The target is a TIGR01244 family phosphatase from Parvularcula, or possibly one domain of it.

Target sequence: MDRPLNGRITVAGQISPDQLPAIKASGHNVLVDSRPDQEVGDDLQSERMRIAAEAAGLTFHYIPMTPGQMPEPSAVADFLAALQGGKVFAYCGGGPRAIVLASFAAAQEGKPIEEILDDARSAGIDLSPARQQLIERGASEG

Starting nanobody, numbered sequentially along the chain: DVQLQASGGGSVQAGGSLRLSCVASQNDSFFTDMGWYRQVPGSQRERVALIGDFYIIYAGSVEGRFTISRDNAKNSIYLQMNNLKPEDSAVYYCRARYKKDYWGQGTQVTVSS

Structure prediction before any mutation:
């Protein structure tokens, strides 16, 4: 199930290429695939998803995230670059990695820490244990 | 080899509380996360709660009623289960993840009407 994280970002678990035209039609401009290729079969590889996304009129970014690990600064930078293309639909296997990546991107943009935590909570993840890391990455305290 | 020992199951009336404990034999923090799954006969194990270094996840059916916590000094996680319902009856399994899943032996939770 997809969920809005905020006005610029929708997050989801695994999607199929068949869903991409509907994702475009709902107003998204960019697809971010955060699920590493080693987790999926041939039909869901990032290159297959790229081809389908571009055919549907979406810009595509492959930003793989290891389960349970904090995003590398380069992954956050890549996500911020993806946001330059418009409204982002970001997915992984179950959804949490996309939420984590987007939250650290919001932190790097200087968004308020409580807004970041509330948005993540509404999308299904309690990031309060990462409060200090989010602040260290740029989230404002008030 | 990693071993997980789960305890704290039992029988309780609806509305009651139980606290599950899981102790890991490894005393370092190399696990990416740990958590609780539950299973009723004939169904797949379902995720109940996970705790990692920077996130906590709850199943929607238990949010607000269950609380997962971790004590690194004791290599333990806990699941405080409040306002228990008959639908919470299941075998509860502790799981830890580092490259692969490690599972504890289950502990039975039975909630009677």
């Amino acid at each position: 199930m997809d969920r809005p994280l905020n006005g610029r970002i929708t997050v989801a678990g695994q999607i199929s290429p068949d869903q991409l035209p509907a994702i475009k039609a709902s107003g998204h401009n960019v697809l971010v695939d955060s699920r590493p290729d080693q987790e999926v079969g041939d039909d869901l590889q990032s290159e297959r998803m790229r081809i389908a996304a571009e055919a549907a009129g979406l810009t595509f970014h492959y930003i793989p995230m290891t389960p349970g690990q904090m995003p590398e600064p380069s992954a956050v930078a890549d996500f911020l670059a993806a946001l330059q293309g418009g409204k982002v639909f970001a997915y992984c296997g179950g959804g949490p990695r996309a939420i984590v990546l987007a939250s650290f991107a919001a932190a790097q943009e200087g968004k308020p820490i409580e807004e970041i935590l509330d948005d993540a909570r509404s999308a299904g993840i309690d990031l309060s244990p990462a409060r200090q890391q989010l602040i260290e990455r740029g989230a404002s305290e008030g | 080899d990693v071993q997980l020992q789960a305890s704290g199951g039992g029988s309780v009336q609806a509305g009651g509380s139980l606290r599950l404990s899981c102790v890991a034999s490894q005393n370092d923090s190399f696990f990416t996360d740990m958590g609780w799954y539950r299973q009723v006969p004939g169904s797949q194990r379902e995720r109940v709660a996970l705790i990692g270094d920077f996130y906590i996840i709850y199943a929607g059916s238990v949010e607000g009623r269950f609380t997962i916590s971790r004590d690194n000094a004791k290599n333990s996680i806990y699941l405080q289960m409040n306002n228990l319902k008959p639908e919470d009856s299941a075998v509860y399994y502790c799981r830890a993840r580092y490259k692969k899943d490690y599972w504890g032996q289950g502990t039975q939770v039975t909630v009677s009407s």

Every structure described here, and every gain or loss in binding, is a computational estimate rather than a measurement.

The first mutant, F54→L in the binder's CDR2, is predicted to bind better and becomes the working design. The phenylalanine lies against target G68, Q69, M70, V100 and A130, while leucine keeps only Q69, M70 and A130. The gain therefore does not come from touching more residues. A smaller, more flexible hydrocarbon may simply sit more comfortably between the methionine and the alanine.

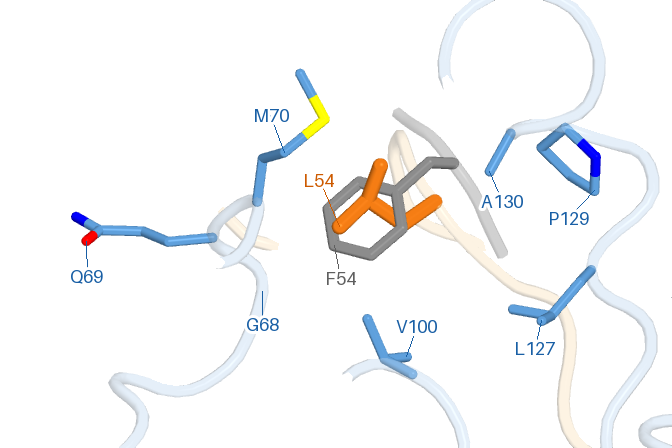
F54→L near target Q69, M70 and A130, with the old side chain in gray, the new one in orange and target residues in blue. Each close-up shows one of several predicted models, with close polar atoms joined by dashes; a bond that most other predictions lack is treated as absent in the text.

With L54→E, the nanobody is predicted to bind far worse. Leucine's contacts with target Q69, M70 and A130 give way to a complex that cannot be modelled reliably. A likely reason is that the carboxylate would have to shed water against a largely nonpolar patch, with no positive partner to compensate. Leucine stays.

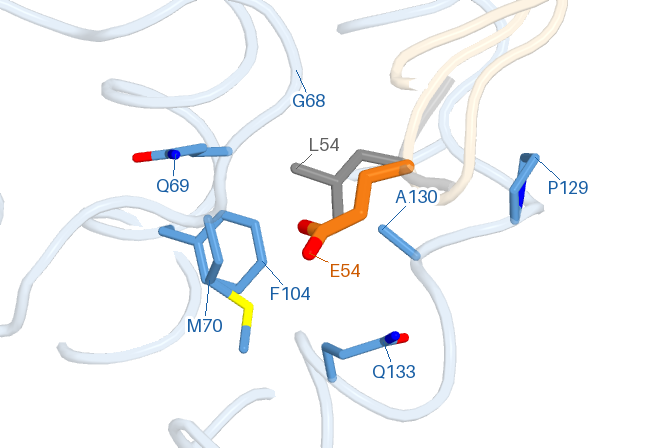
L54→E, laid onto the earlier design's pose, near target Q69, M70 and A130.

I56→T, also in CDR2, is predicted to bind much worse. The isoleucine rests on target D126 and P129, and its backbone forms a hydrogen bond with the backbone of D126. The threonine mutant has no dependable binding mode and is dropped. Threonine shares isoleucine's branching but is shorter and carries a hydroxyl, which suggests that the side chain's nonpolar cover of the proline matters alongside the backbone bond.

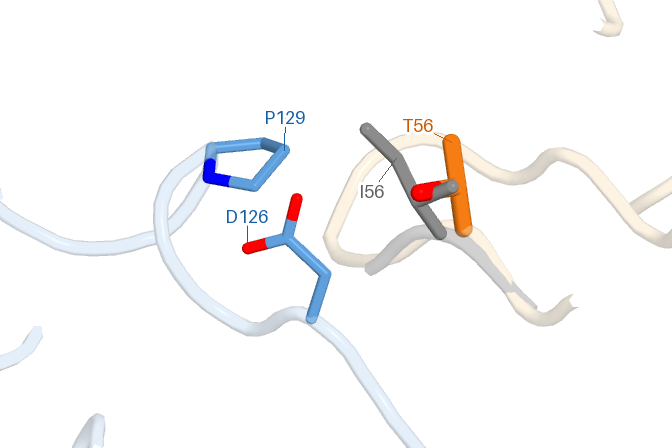
I56→T beside target D126 and P129.

The double mutant F30→G/I57→V is predicted to bind better, and both substitutions enter the working design. Binder position 30, in CDR1, makes no lasting contact with the target as either residue. In CDR2, I57 leans on target P96, whereas the shorter valine leans on I125, trading one hydrophobic partner for another. That shift could improve the fit, but it cannot be separated from an indirect effect of the glycine on CDR1.

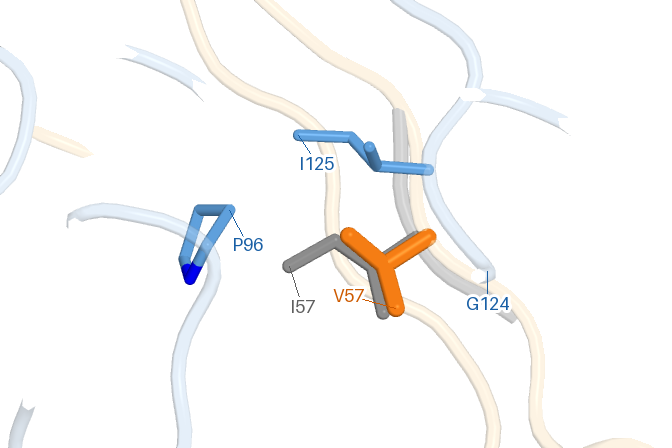
I57→V near target P96 and I125.

Predicted binding is far worse for L54→T/I56→K/V57→G, which yields no trustworthy pose and is set aside. In the working design, L54 meets target M70 and A130, I56 meets D126 and P129, and V57 meets I125. The mutant replaces these three hydrophobic side chains with a polar one, a charged one and none at all. Lysine might seem a natural partner for target D126, but any such attraction fails to rescue the combination.

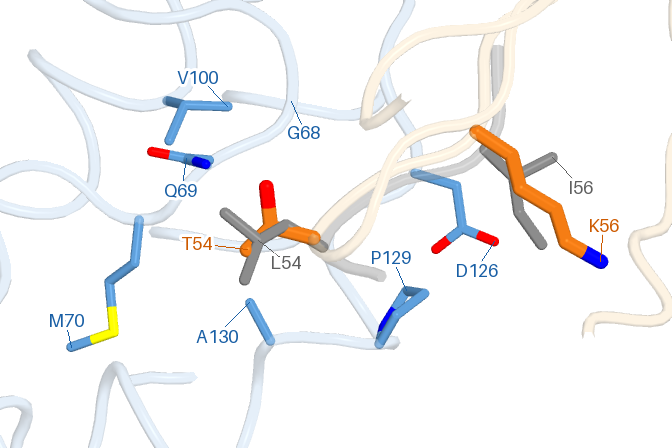
L54→T and I56→K near target M70, A130, D126 and P129.

I56→F is predicted to bind worse, so isoleucine remains. Phenylalanine preserves the backbone hydrogen bond to target D126 and the packing against D126 and P129, so the contacts do not explain the loss. Together with the threonine result, it suggests that nonpolar bulk keeps this site engaged, while isoleucine's shape suits it better than a flat ring.

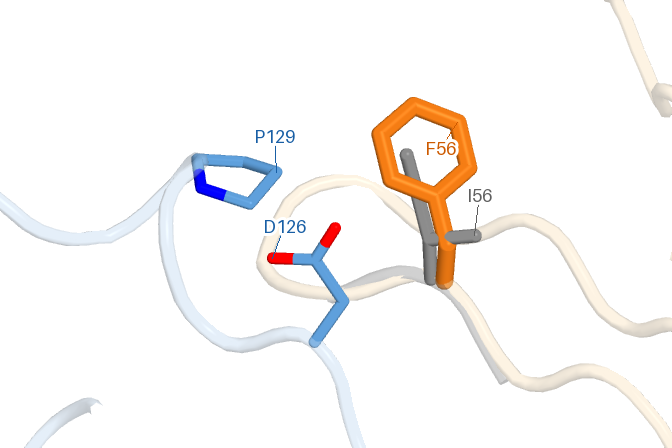
I56→F beside target D126 and P129.

The CDR2 mutant Y55→N is predicted to bind far worse. Tyrosine lays its ring against target P96 and I125, and with asparagine the nanobody finds no convincing placement. A short polar amide probably cannot replace the broad surface that an aromatic ring offers to proline and isoleucine. The working design keeps Y55.

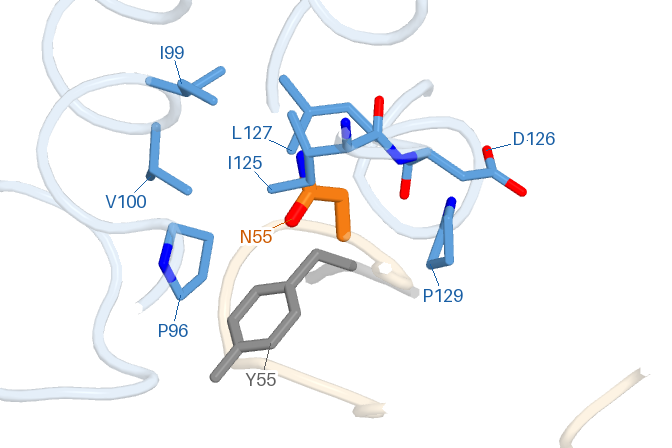
Y55→N, laid onto the earlier design's pose, near target P96, V100 and I125.

T32→S/L54→F/Y55→R is also predicted to bind much worse, and is discarded. Before the change, T32 in CDR1 grazes target P67 and G68, L54 contacts M70 and A130, and Y55 contacts P96 and I125. Afterwards no pose is credible. Phenylalanine at 54 is compatible with a complex in the starting design, so suspicion falls mainly on the charged arginine facing a hydrophobic surface, although it is not tested alone.

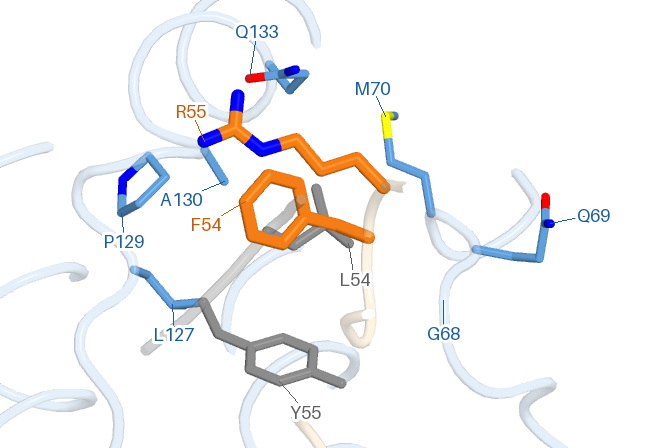
L54→F and Y55→R near target G68, Q69, M70 and A130.

For L54→V/Y55→N/I56→V, the prediction is again far worse binding, with no reliable complex, and the working design stands. The two valines shorten the side chains that reach target M70 and A130 on one side and D126 and P129 on the other, while asparagine removes the ring from P96 and I125. Since Y55→N produces a large loss by itself, this mutant says little about valine at either position.

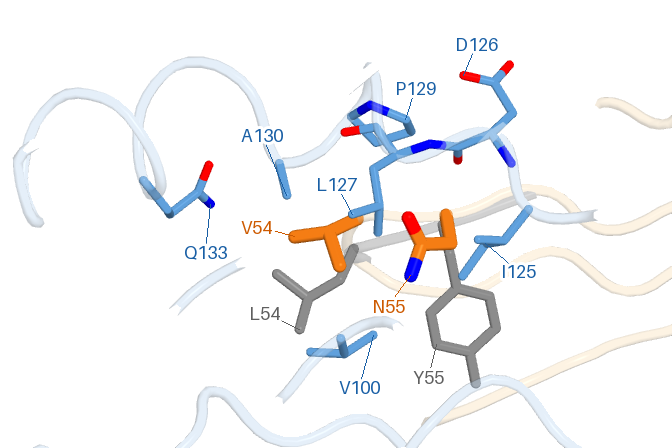
L54→V and Y55→N, laid onto the earlier design's pose, near target V100, I125, P129 and A130.

L54→A is predicted to bind worse and is not kept. Alanine still touches target M70 but exchanges A130 for V100, and its neighbours adjust. Binder D53 gains a backbone-to-backbone hydrogen bond with target G68, Y55 picks up G68 and V100, and I56 stops packing against D126. The loop seems to settle differently around the smaller residue, yet the new contacts apparently do not repay the loss of leucine's hydrophobic bulk.

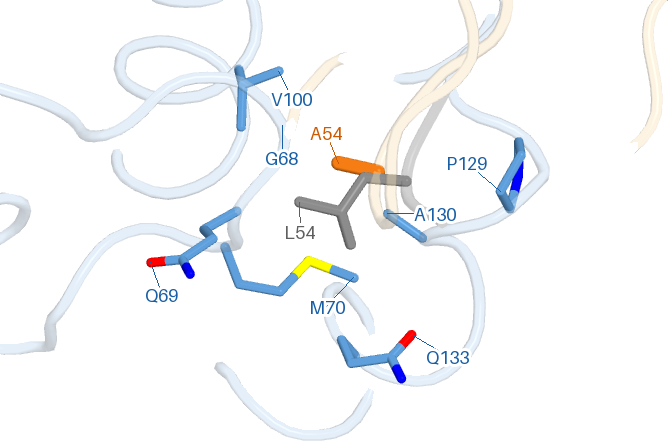
L54→A near target M70, V100 and A130.

The CDR1 substitution T32→G is predicted to bind better and is carried forward. Threonine only brushes target P67 and G68, and glycine does little more, adding a faint contact with Q69. The larger changes are in CDR2, where Y55 now packs against target G68 and forms a hydrogen bond to its backbone. Binder L54 also regains Q69, while I56 loses its packing on D126. Removing the threonine side chain plausibly lets this target loop approach closely enough for the tyrosine to engage it.

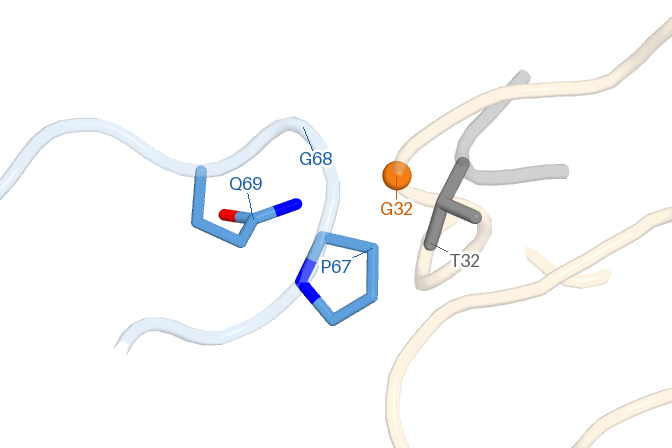
T32→G beside target P67, G68 and Q69.

D28→I/G30→D/Y98→S is predicted to bind better, and all three substitutions join the working design. In CDR1, position 28 has no persistent target contact before or after, and position 30 loses a marginal one with Q69. In CDR3, Y98 presses on target T66 and Q69, whereas serine just skims T66 and P67. Less bulk beside this loop may again be helpful, although this mutant alone cannot divide the credit.

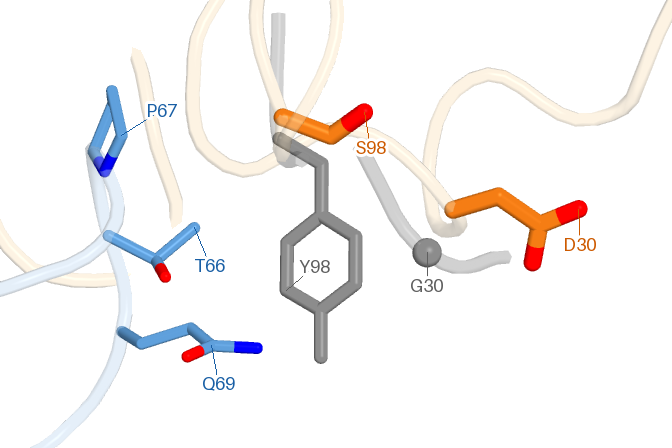
Y98→S and G30→D near target T66, P67 and Q69.

L54→I/Y55→K/K99→R is predicted to bind far worse; its pose is uncertain and it goes no further. Two of the substitutions are chemically mild, affecting L54 against target M70 and A130, and K99 in CDR3, which scarcely reaches T66. The third removes a tyrosine that by now contacts target G68, P96, V100 and I125 and hydrogen-bonds to the G68 backbone. Lysine in that mostly nonpolar setting is the likeliest cause, in keeping with the other replacements of Y55.

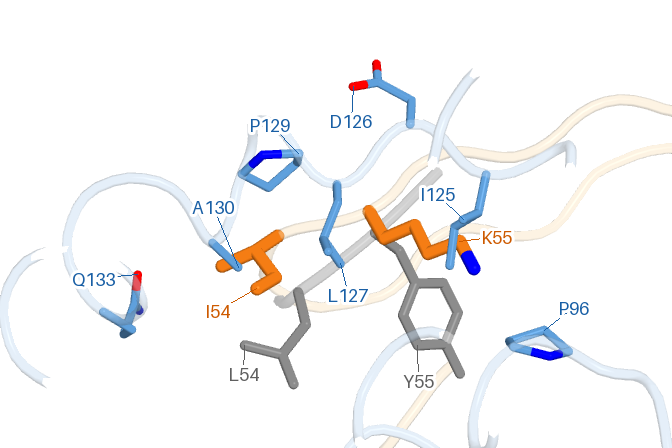
L54→I and Y55→K, laid onto the earlier design's pose, near target P96, I125, P129 and A130.

The mutant G32→A/I56→W/R97→I is predicted to bind much worse and is rejected. Tryptophan keeps the backbone bond to target D126 and packs on D126 and P129. In CDR3, replacing the binder's R97 removes a positive charge close to the target's own R97, but also reduces its packing on target P67 to a light touch. Alanine at 32 now presses against target G68, and Y55 loses both its hydrogen bond and its packing there. The added methyl may crowd out the tyrosine's contact, which would fit the T32→G result, but the other two substitutions could share the blame.

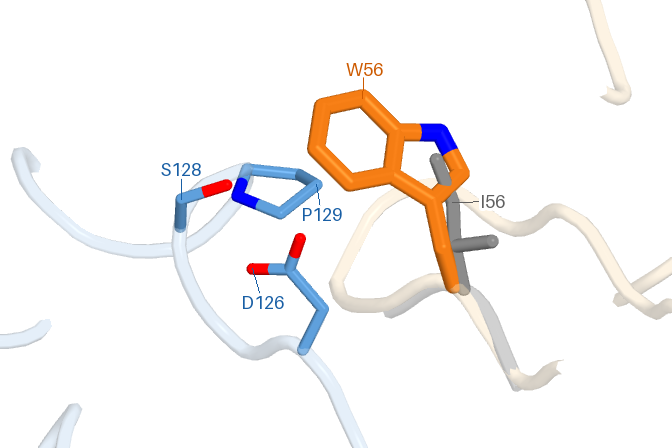
I56→W beside target D126, S128 and P129.

S98→Y, which restores the original CDR3 residue, is predicted to bind worse, and serine is retained. The serine's slight contacts with target T66 and P67 disappear, the tyrosine makes no stable ones of its own, and binder Y55 loses its hydrogen bond to target G68. This reversal supports a contribution from serine to the earlier triple mutant's gain, perhaps because a small residue lets CDR2 sit well against the target loop. The roles of I28 and D30 remain unresolved.

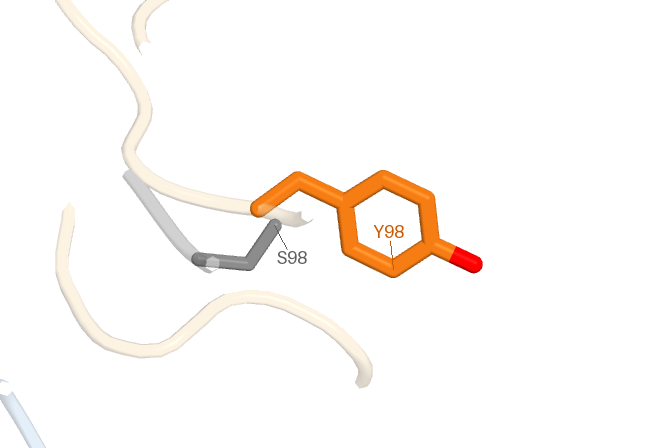
S98→Y, with the old binder laid onto the new pose and no target residue close enough to be drawn.

The best design overall carries D28→I/F30→D/T32→G/F54→L/I57→V/Y98→S relative to the start. It is predicted to bind far better than the starting nanobody, and its interface is modelled with confidence.

Final sequence: DVQLQASGGGSVQAGGSLRLSCVASQNISDFGDMGWYRQVPGSQRERVALIGDLYIVYAGSVEGRFTISRDNAKNSIYLQMNNLKPEDSAVYYCRARSKKDYWGQGTQVTVSS

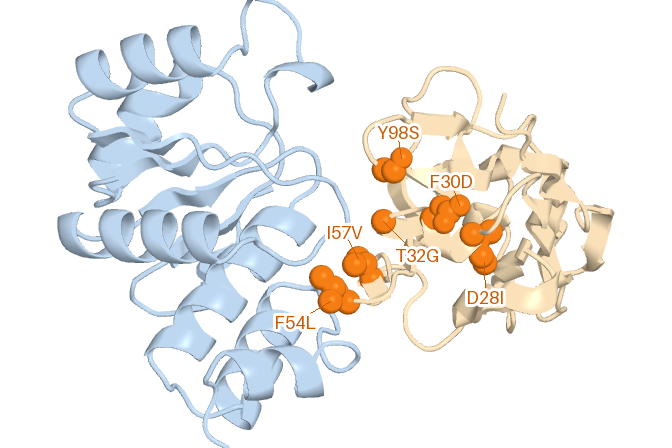
The whole final complex, with the target in pale blue, the binder in pale orange and the side chains that differ from the start as orange spheres.

For this target, the predictions favor a largely hydrophobic CDR2 stretch at binder positions 54 to 57. Position 54 does best with a medium-sized aliphatic residue, leucine, against target M70 and A130. Position 55 favors tyrosine, which spans target P96, V100 and I125 and hydrogen-bonds to the backbone of G68. Position 56 favors isoleucine over target P129, with its backbone paired to D126, and valine at 57 supplies a contact with I125. Around this core, glycine at 32 and serine at 98 appear to leave room for the target loop from T66 to Q69. The binder's R97 packs on target P67 despite a nearby like charge, and its replacement is not tested alone.

The predictions argue against charged or small polar residues at 54 to 56, against shrinking 54 to alanine, against aromatic rings at 56, and against added bulk at 32 or 98. Extra contacts alone are a poor guide here, since several of the predicted gains come with smaller side chains.